Student: The target is a Ricin B lectin domain-containing protein from Burkholderia.

Target sequence: MSQYIIEYAAQKNFAIGVTDKMAGKSVVLLDLRKNPDPSKYIWEVQDDFTIALHSSSDNLIIDAANLTDQSPLILSTYDPDNVTKTQKWRYKDSFFKNDTNTKYCIDLDNRKVSDGSTIWVYTSNGSPAQQWILSPYSSQFVEQLTNLK

Starting minibinder: SLLEQLRELARIFLEDNGGATDEKVEKAVDAFLKRKNVKTVAELREYGRKNLAEFMSIFAEFLQ

Predicted structure:
Amino acid sequence: MSQYIIEYAAQKNFAIGVTDKMAGKSVVLLDLRKNPDPSKYIWEVQDDFTIALHSSSDNLIIDAANLTDQSPLILSTYDPDNVTKTQKWRYKDSFFKNDTNTKYCIDLDNRKVSDGSTIWVYTSNGSPAQQWILSPYSSQFVEQLTNLK
Amino acid sequence: SLLEQLRELARIFLEDNGGATDEKVEKAVDAFLKRKNVKTVAELREYGRKNLAEFMSIFAEFLQ
């Protein structure tokens, strides 16, 4: 399963992540320079269109409270036998649109590029607030880098 | 050497993400050296600690 950093396309060093790896907690924008723990911002984009937090002991996925404008993204426990509409997101052309209702996408609240900024559901409008880059991640690369002498 | 460490890092990254060839590894290393002013292993370690996502993104350009 491929692992990714989901970077904000308009501003380097910012990516989708979490401050707390626990169901019900917010999914937010992280400044990667301030957040050195990769376990908080590495995602697996899965075949059932769920976006799973990599190495989560609680098997957590990106979810939304509702499919409505300004509904915040949260972590939910992954149940592969019961994936709901708020948990399915398709990546195409820099956008994560909801699989069931493509009117809605993953959006950065008011284009506020700072550590901890809210990420939510919003009506697709093509703006920079809705554009993300899937950057491949390699844990073996990071291990080798850590072990440079 | 710096060059040996960069080749090893590039090979690991590319193998994890779709496969490595000697050609892809050399191109990835050349792209890194062209873009970043890193001269020593110590500088590479510090760059990588501070700029992990950027580092991987440079190598990711050579996955296709």

All structures and binding effects here are predicted, not measured.

The first trial makes L9→A and A53→G in the binder. L9 packs against the target's F141, Q144 and L145, while A53 grazes its I5, E7 and L32. What happens?

Tutor: Predicted affinity is much lower. A9 reaches only F141, and G53 makes no lasting contact. Alanine probably leaves a hydrophobic gap, and glycine may loosen the binder's fourth helix.

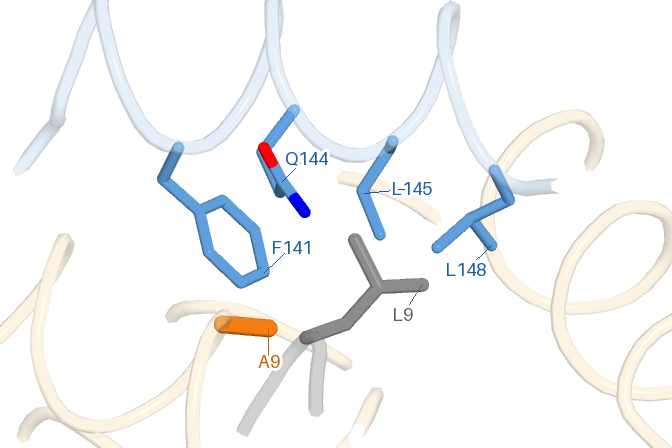
L9→A beside the target's F141, Q144, L145 and L148, with the old side chain gray, the new one orange and target residues blue. Throughout, dashed lines are the polar contacts of just the one model drawn; only those that persist from model to model count as bonds in the text.

Student: What about L9→A with F13→T? F13 rests on the target's P136, S138 and F141.

Tutor: The calculation strongly disfavors the pair and finds no reliable binding pose. Shrinking both side chains likely strips away the cover around the target's F141.

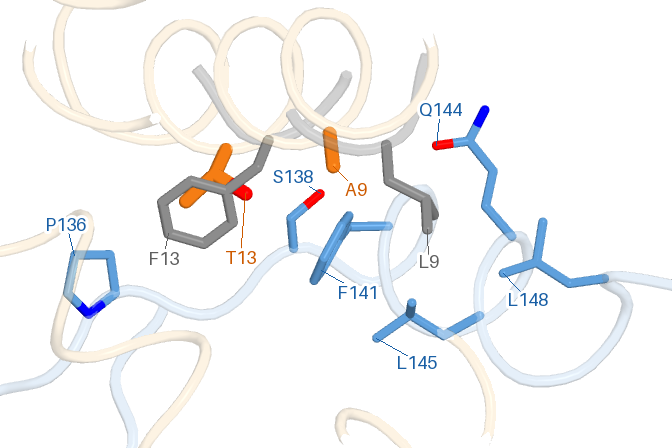
L9→A and F13→T with the target's P136, S138, F141, Q144 and L145.

Student: Next come T21→S, in a loop without steady target contact, and M56→F, where methionine lies against the target's Y137 and F141.

Tutor: These are expected to hurt. F56 adds the target's S138, but binder F13 loses S138 and binder F55 loses L145. The rigid ring may displace its neighbors.

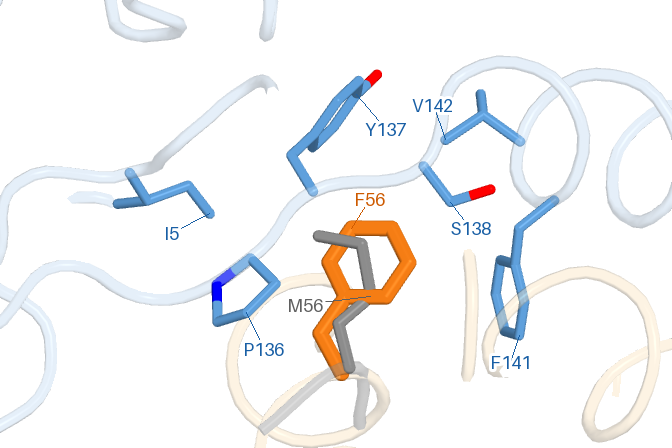
M56→F near the target's Y137, S138 and F141.

Student: And L9→K, N17→T and E54→K? Besides L9's packing, N17 brushes the target's P136 through S138, and E54 has no stable contact.

Tutor: Predicted affinity falls sharply, with no trustworthy pose. Burying lysine's charge against the target's F141 and L145 is a plausible cause, though it isn't isolated.

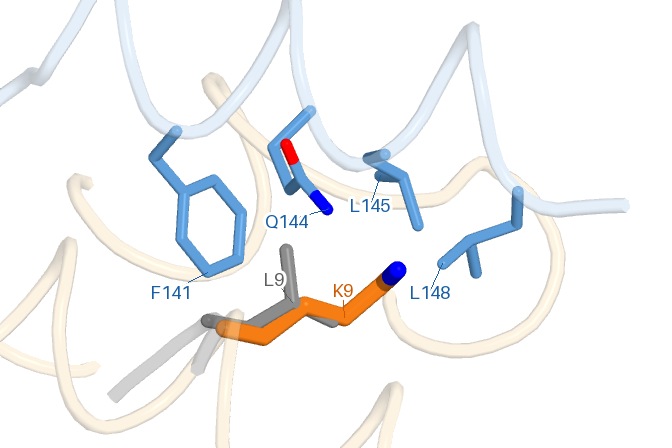
L9→K overlaid on the earlier pose, by the target's F141, Q144 and L145.

Student: Now Q5→F, D16→N and L63→I. On the target, Q5 touches L148, D16 hydrogen-bonds to S138 and touches Q140, and L63 meets P136.

Tutor: The set is disfavored. N16 hydrogen-bonds to S138 and Q140, and I63 keeps P136, but F5 shifts to Q144 and binder L44 loses L148. Uncovering that target leucine may outweigh the added hydrogen bond.

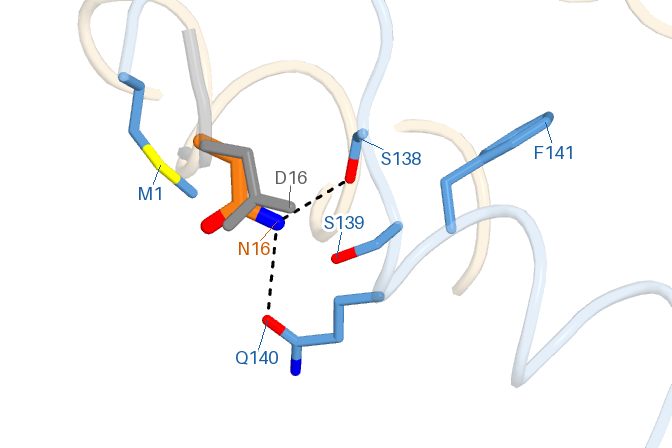
D16→N with the target's S138, Q140 and F141.

Student: How about L9→M with R45→E? L9 lies on the target's F141, Q144 and L145; R45 packs on its L148 and hydrogen-bonds to the backbone of L148 and K149.

Tutor: This is expected to hurt badly, and no convincing pose emerges. Glutamate cannot donate hydrogen bonds to backbone carbonyls as arginine can, and methionine may fit less snugly than leucine.

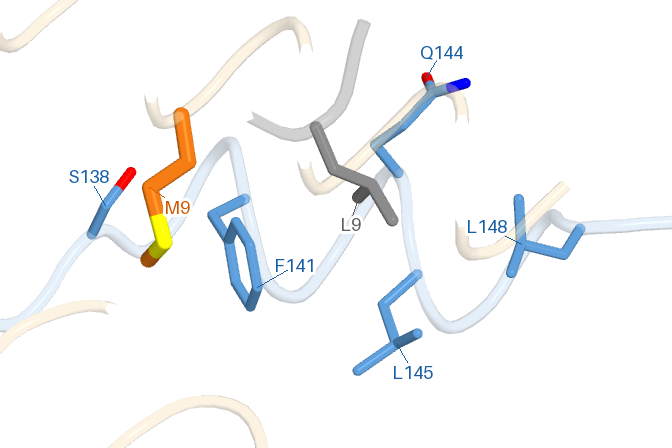
L9→M superimposed on the earlier pose, near the target's F141, Q144 and L145.

Student: Then L52→F and A53→Y? L52 contacts the target's F141 and V142, and A53 skims its I5, E7 and L32.

Tutor: Predicted affinity is about unchanged, so the starting design remains the running best. F52 keeps V142 but loses F141, while Y53 packs against I5. The loss and gain may cancel.

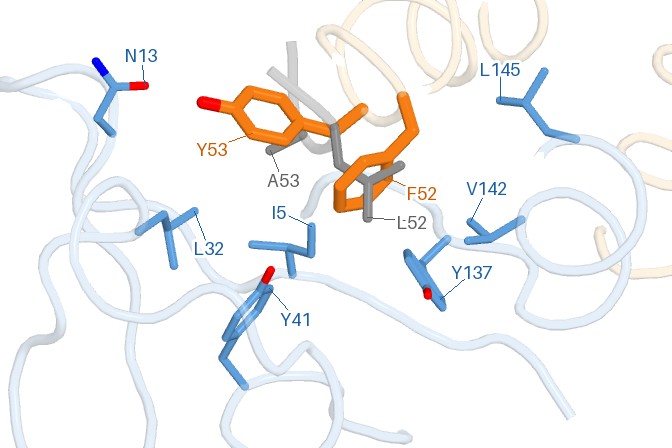
L52→F and A53→Y among the target's I5, L32, Y137 and V142.

Student: What of Q5→A, E8→Q and R45→K? On the target, Q5 touches L148, E8 leans on Q144, and R45 binds the backbone of L148 and K149.

Tutor: The calculation favors them, and this becomes the running best. A5 still touches L148, Q8 hydrogen-bonds to Q144, and K45 packs on L148 while bonding to the backbone of T146 and L148. Binder D16 loses Q140, and L44 loses L148. Better-placed hydrogen bonds may explain the gain, but no single mutation can be credited.

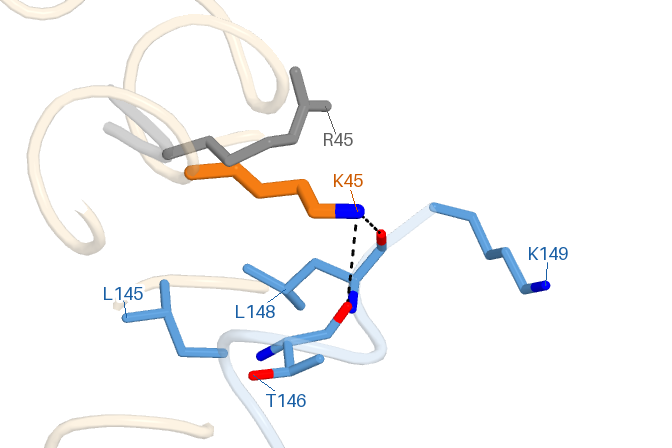
R45→K beside the target's L145, T146, L148 and K149.

Student: From there, F13→L, V41→L and L52→V? F13 covers the target's P136, S138 and F141, V41 meets its L148, and L52 its F141 and V142.

Tutor: Predicted affinity is lower. L13 keeps only F141, while L41 and V52 hardly reach the target. Elsewhere, binder L44 and M56 gain contacts, but L63 loses P136 and K45 its bond to T146. Smaller side chains at 13 and 52 probably loosen the packing.

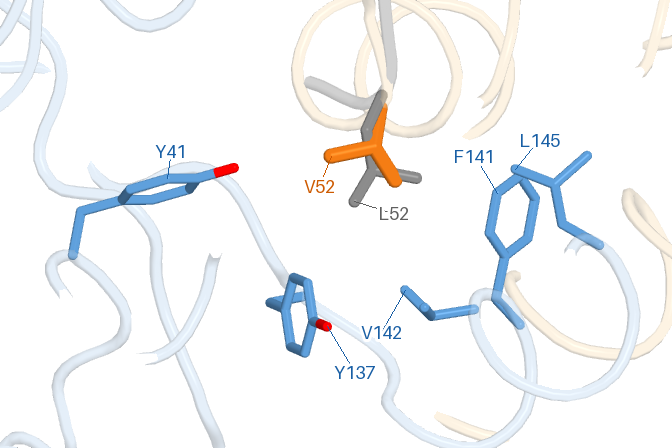
L52→V near the target's F141, V142 and L145.

Student: Next are L44→M and A53→R. L44 only grazes the target's L145 and L148, and A53 its I5 and L32.

Tutor: They are expected to help, and both carry into the new running best. M44 remains marginal, but R53 packs on I5 and L32 and hydrogen-bonds to the target's N13. Binder L9 gains L148 and F13 gains Y137, while V41 loses L148. Arginine's long stem and polar tip seem to suit this patch, though M44 may contribute.

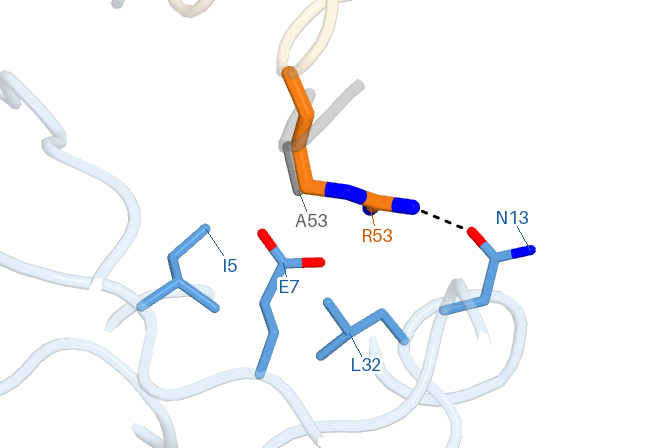
A53→R with the target's I5, E7, N13 and L32.

Student: What about F13→W and F55→Y? F13 now spans the target's P136, Y137, S138 and F141, and F55 sits against its F141 and L145.

Tutor: Both together are heavily disfavored, leaving no dependable pose. Tryptophan may crowd the site, and tyrosine may bury a hydroxyl without a partner.

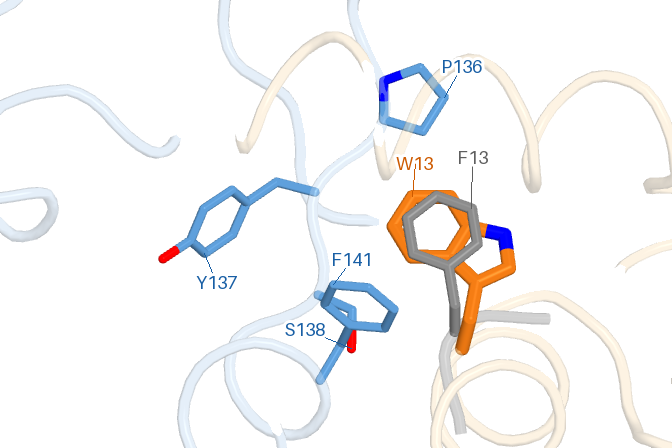
F13→W by the target's P136, Y137, S138 and F141.

Student: And K45→R, R53→W and F59→L? On the target, K45 bonds to the T146 and L148 backbone, R53 engages I5, L32 and N13, and F59 touches F141.

Tutor: A large drop in affinity is predicted. R45 keeps L148 but not T146, W53 merely brushes I5 and L32, and binder A5 loses L148. L59 still meets F141. Losing the hydrogen bonds to T146 and N13 likely contributes.

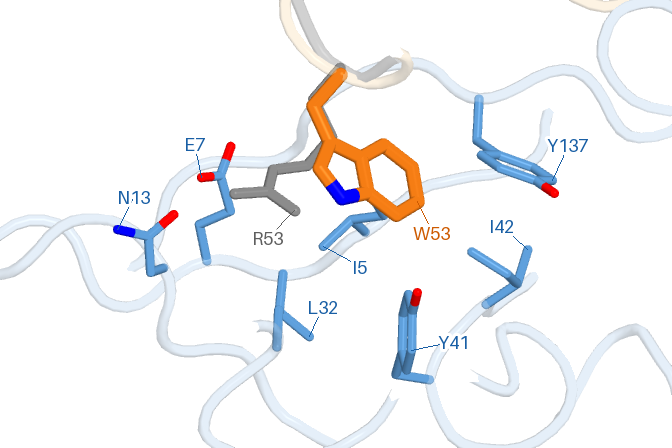
R53→W amid the target's I5, E7, N13 and L32.

Student: Now F13→K with N17→S. F13 covers the target's P136 through S138 and F141; N17 lightly touches that loop and the target's S2 and Q3.

Tutor: Predicted affinity is far lower, and the pose is uncertain. Lysine presumably cannot replace a flat, nonpolar ring against proline and aromatic side chains.

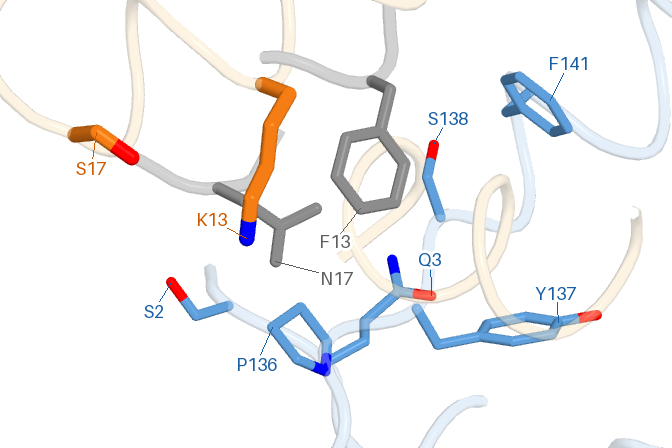
F13→K and N17→S laid over the earlier pose, near the target's P136, Y137, S138 and F141.

Student: How do A5→M, F59→E and L63→V fare? The old residues touch the target's L148, F141 and P136, respectively.

Tutor: They are expected to hurt greatly, with no credible pose. A charged glutamate against F141 is the likeliest problem, although the other mutations may add to it.

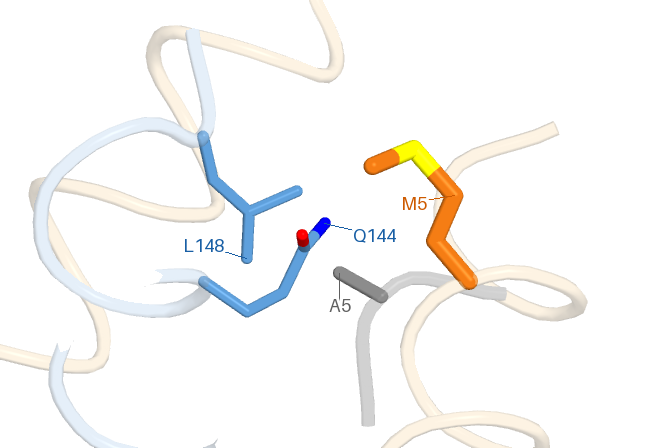
A5→M placed on the earlier pose, beside the target's Q144 and L148.

Student: Then I12→V and F13→I? I12 packs against the target's Q140, F141 and Q144, next to F13's patch.

Tutor: The calculation strongly disfavors them. V12 loses Q144, and I13 loses the target's P136 and Y137. Both remain hydrophobic, so the trouble is probably reach and shape.

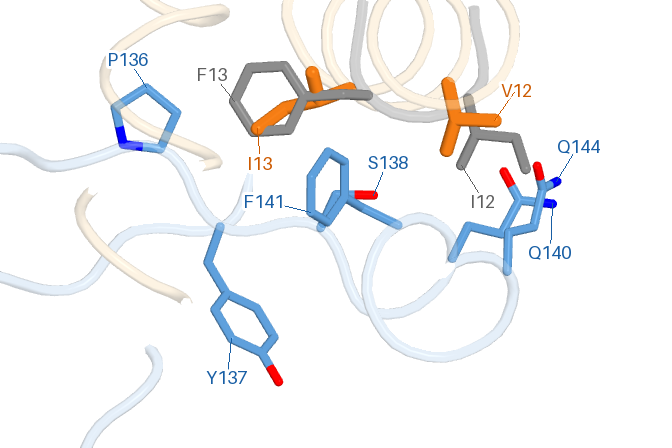
I12→V and F13→I with the target's P136, Y137, Q140, F141 and Q144.

Student: What about F13→S and R53→D? F13 lies across the target's P136 through S138 and F141, and R53 contacts its I5, L32 and N13.

Tutor: Predicted affinity drops steeply. S13 retains only F141, and D53 sits near the target's E7, a like charge. Binder D16, L52 and A60 lose packing, though V41 and K45 gain some. Repulsion and the missing ring probably both matter.

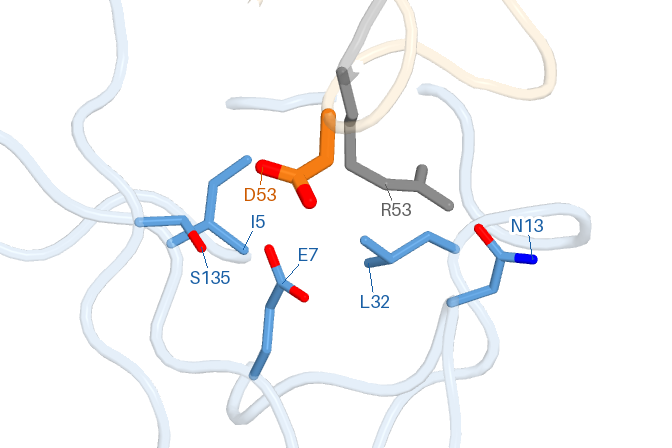
R53→D near the target's I5, E7, N13 and L32.

Student: And F55→N with F59→L? Both phenylalanines press on the target's F141, and F55 also on its L145.

Tutor: These are expected to hurt severely, and no pose is well supported. Removing both rings likely dismantles the hydrophobic cluster, with polar asparagine especially ill-suited.

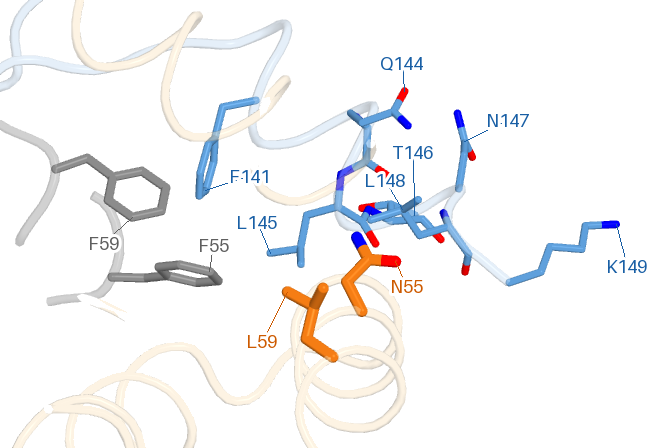
F55→N and F59→L overlaid on the earlier pose, by the target's F141 and L145.

Student: What happens with F13→W and A60→F? F13 rests on the target's P136, Y137, S138 and F141, and A60 also meets P136.

Tutor: Predicted affinity is much lower. Yet W13 and F60 keep those same partners, so the contacts don't explain it. Crowding around P136 is only a guess.

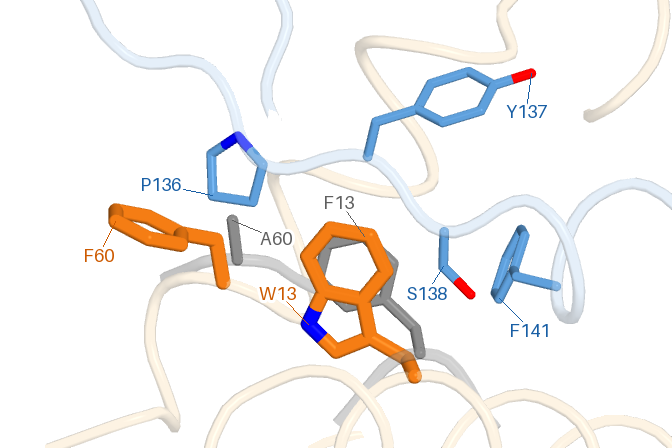
F13→W and A60→F around the target's P136, Y137, S138 and F141.

Student: Which design is best overall?

Tutor: The one carrying Q5→A, E8→Q, L44→M, R45→K and A53→R. Its predicted affinity is far higher than the starting design's, and its modelled interface is confident.

Final sequence: SLLEALRQLARIFLEDNGGATDEKVEKAVDAFLKRKNVKTVAEMKEYGRKNLREFMSIFAEFLQ

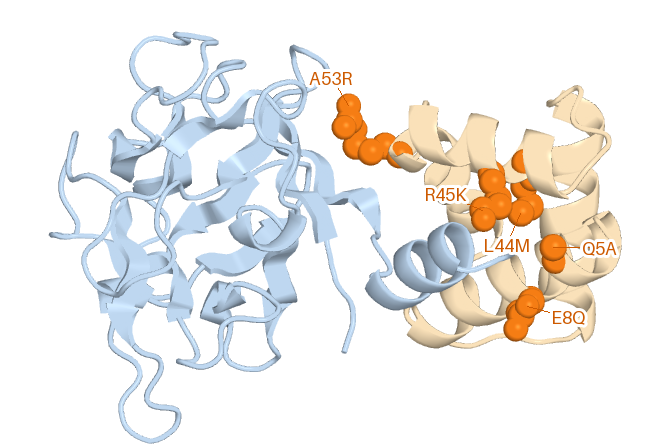
The final complex, with the target pale blue, the binder pale orange and side chains that differ from the start as orange spheres.

Student: So what does this target want from a binder?

Tutor: The predictions favor a close hydrophobic fit around the target's F141 and neighboring L145, supplied by binder L9, I12, F13, L52, F55, M56 and F59. Leucine at 9 and phenylalanine at 13 look especially worth keeping: every variant replacing either is disfavored, although each includes other mutations. Small A5 and A60 suffice against the target's L148 and P136.

Around that core, they favor hydrogen-bonding side chains: Q8 to the target's Q144, D16 to its S138, K45 to its T146 and L148 backbone, and R53 to its N13, with the arginine also lying along I5 and L32. They disfavor shrinking the core residues, putting charged or polar groups against F141, adding bulk near P136, and placing acidic residues at binder positions 45 or 53.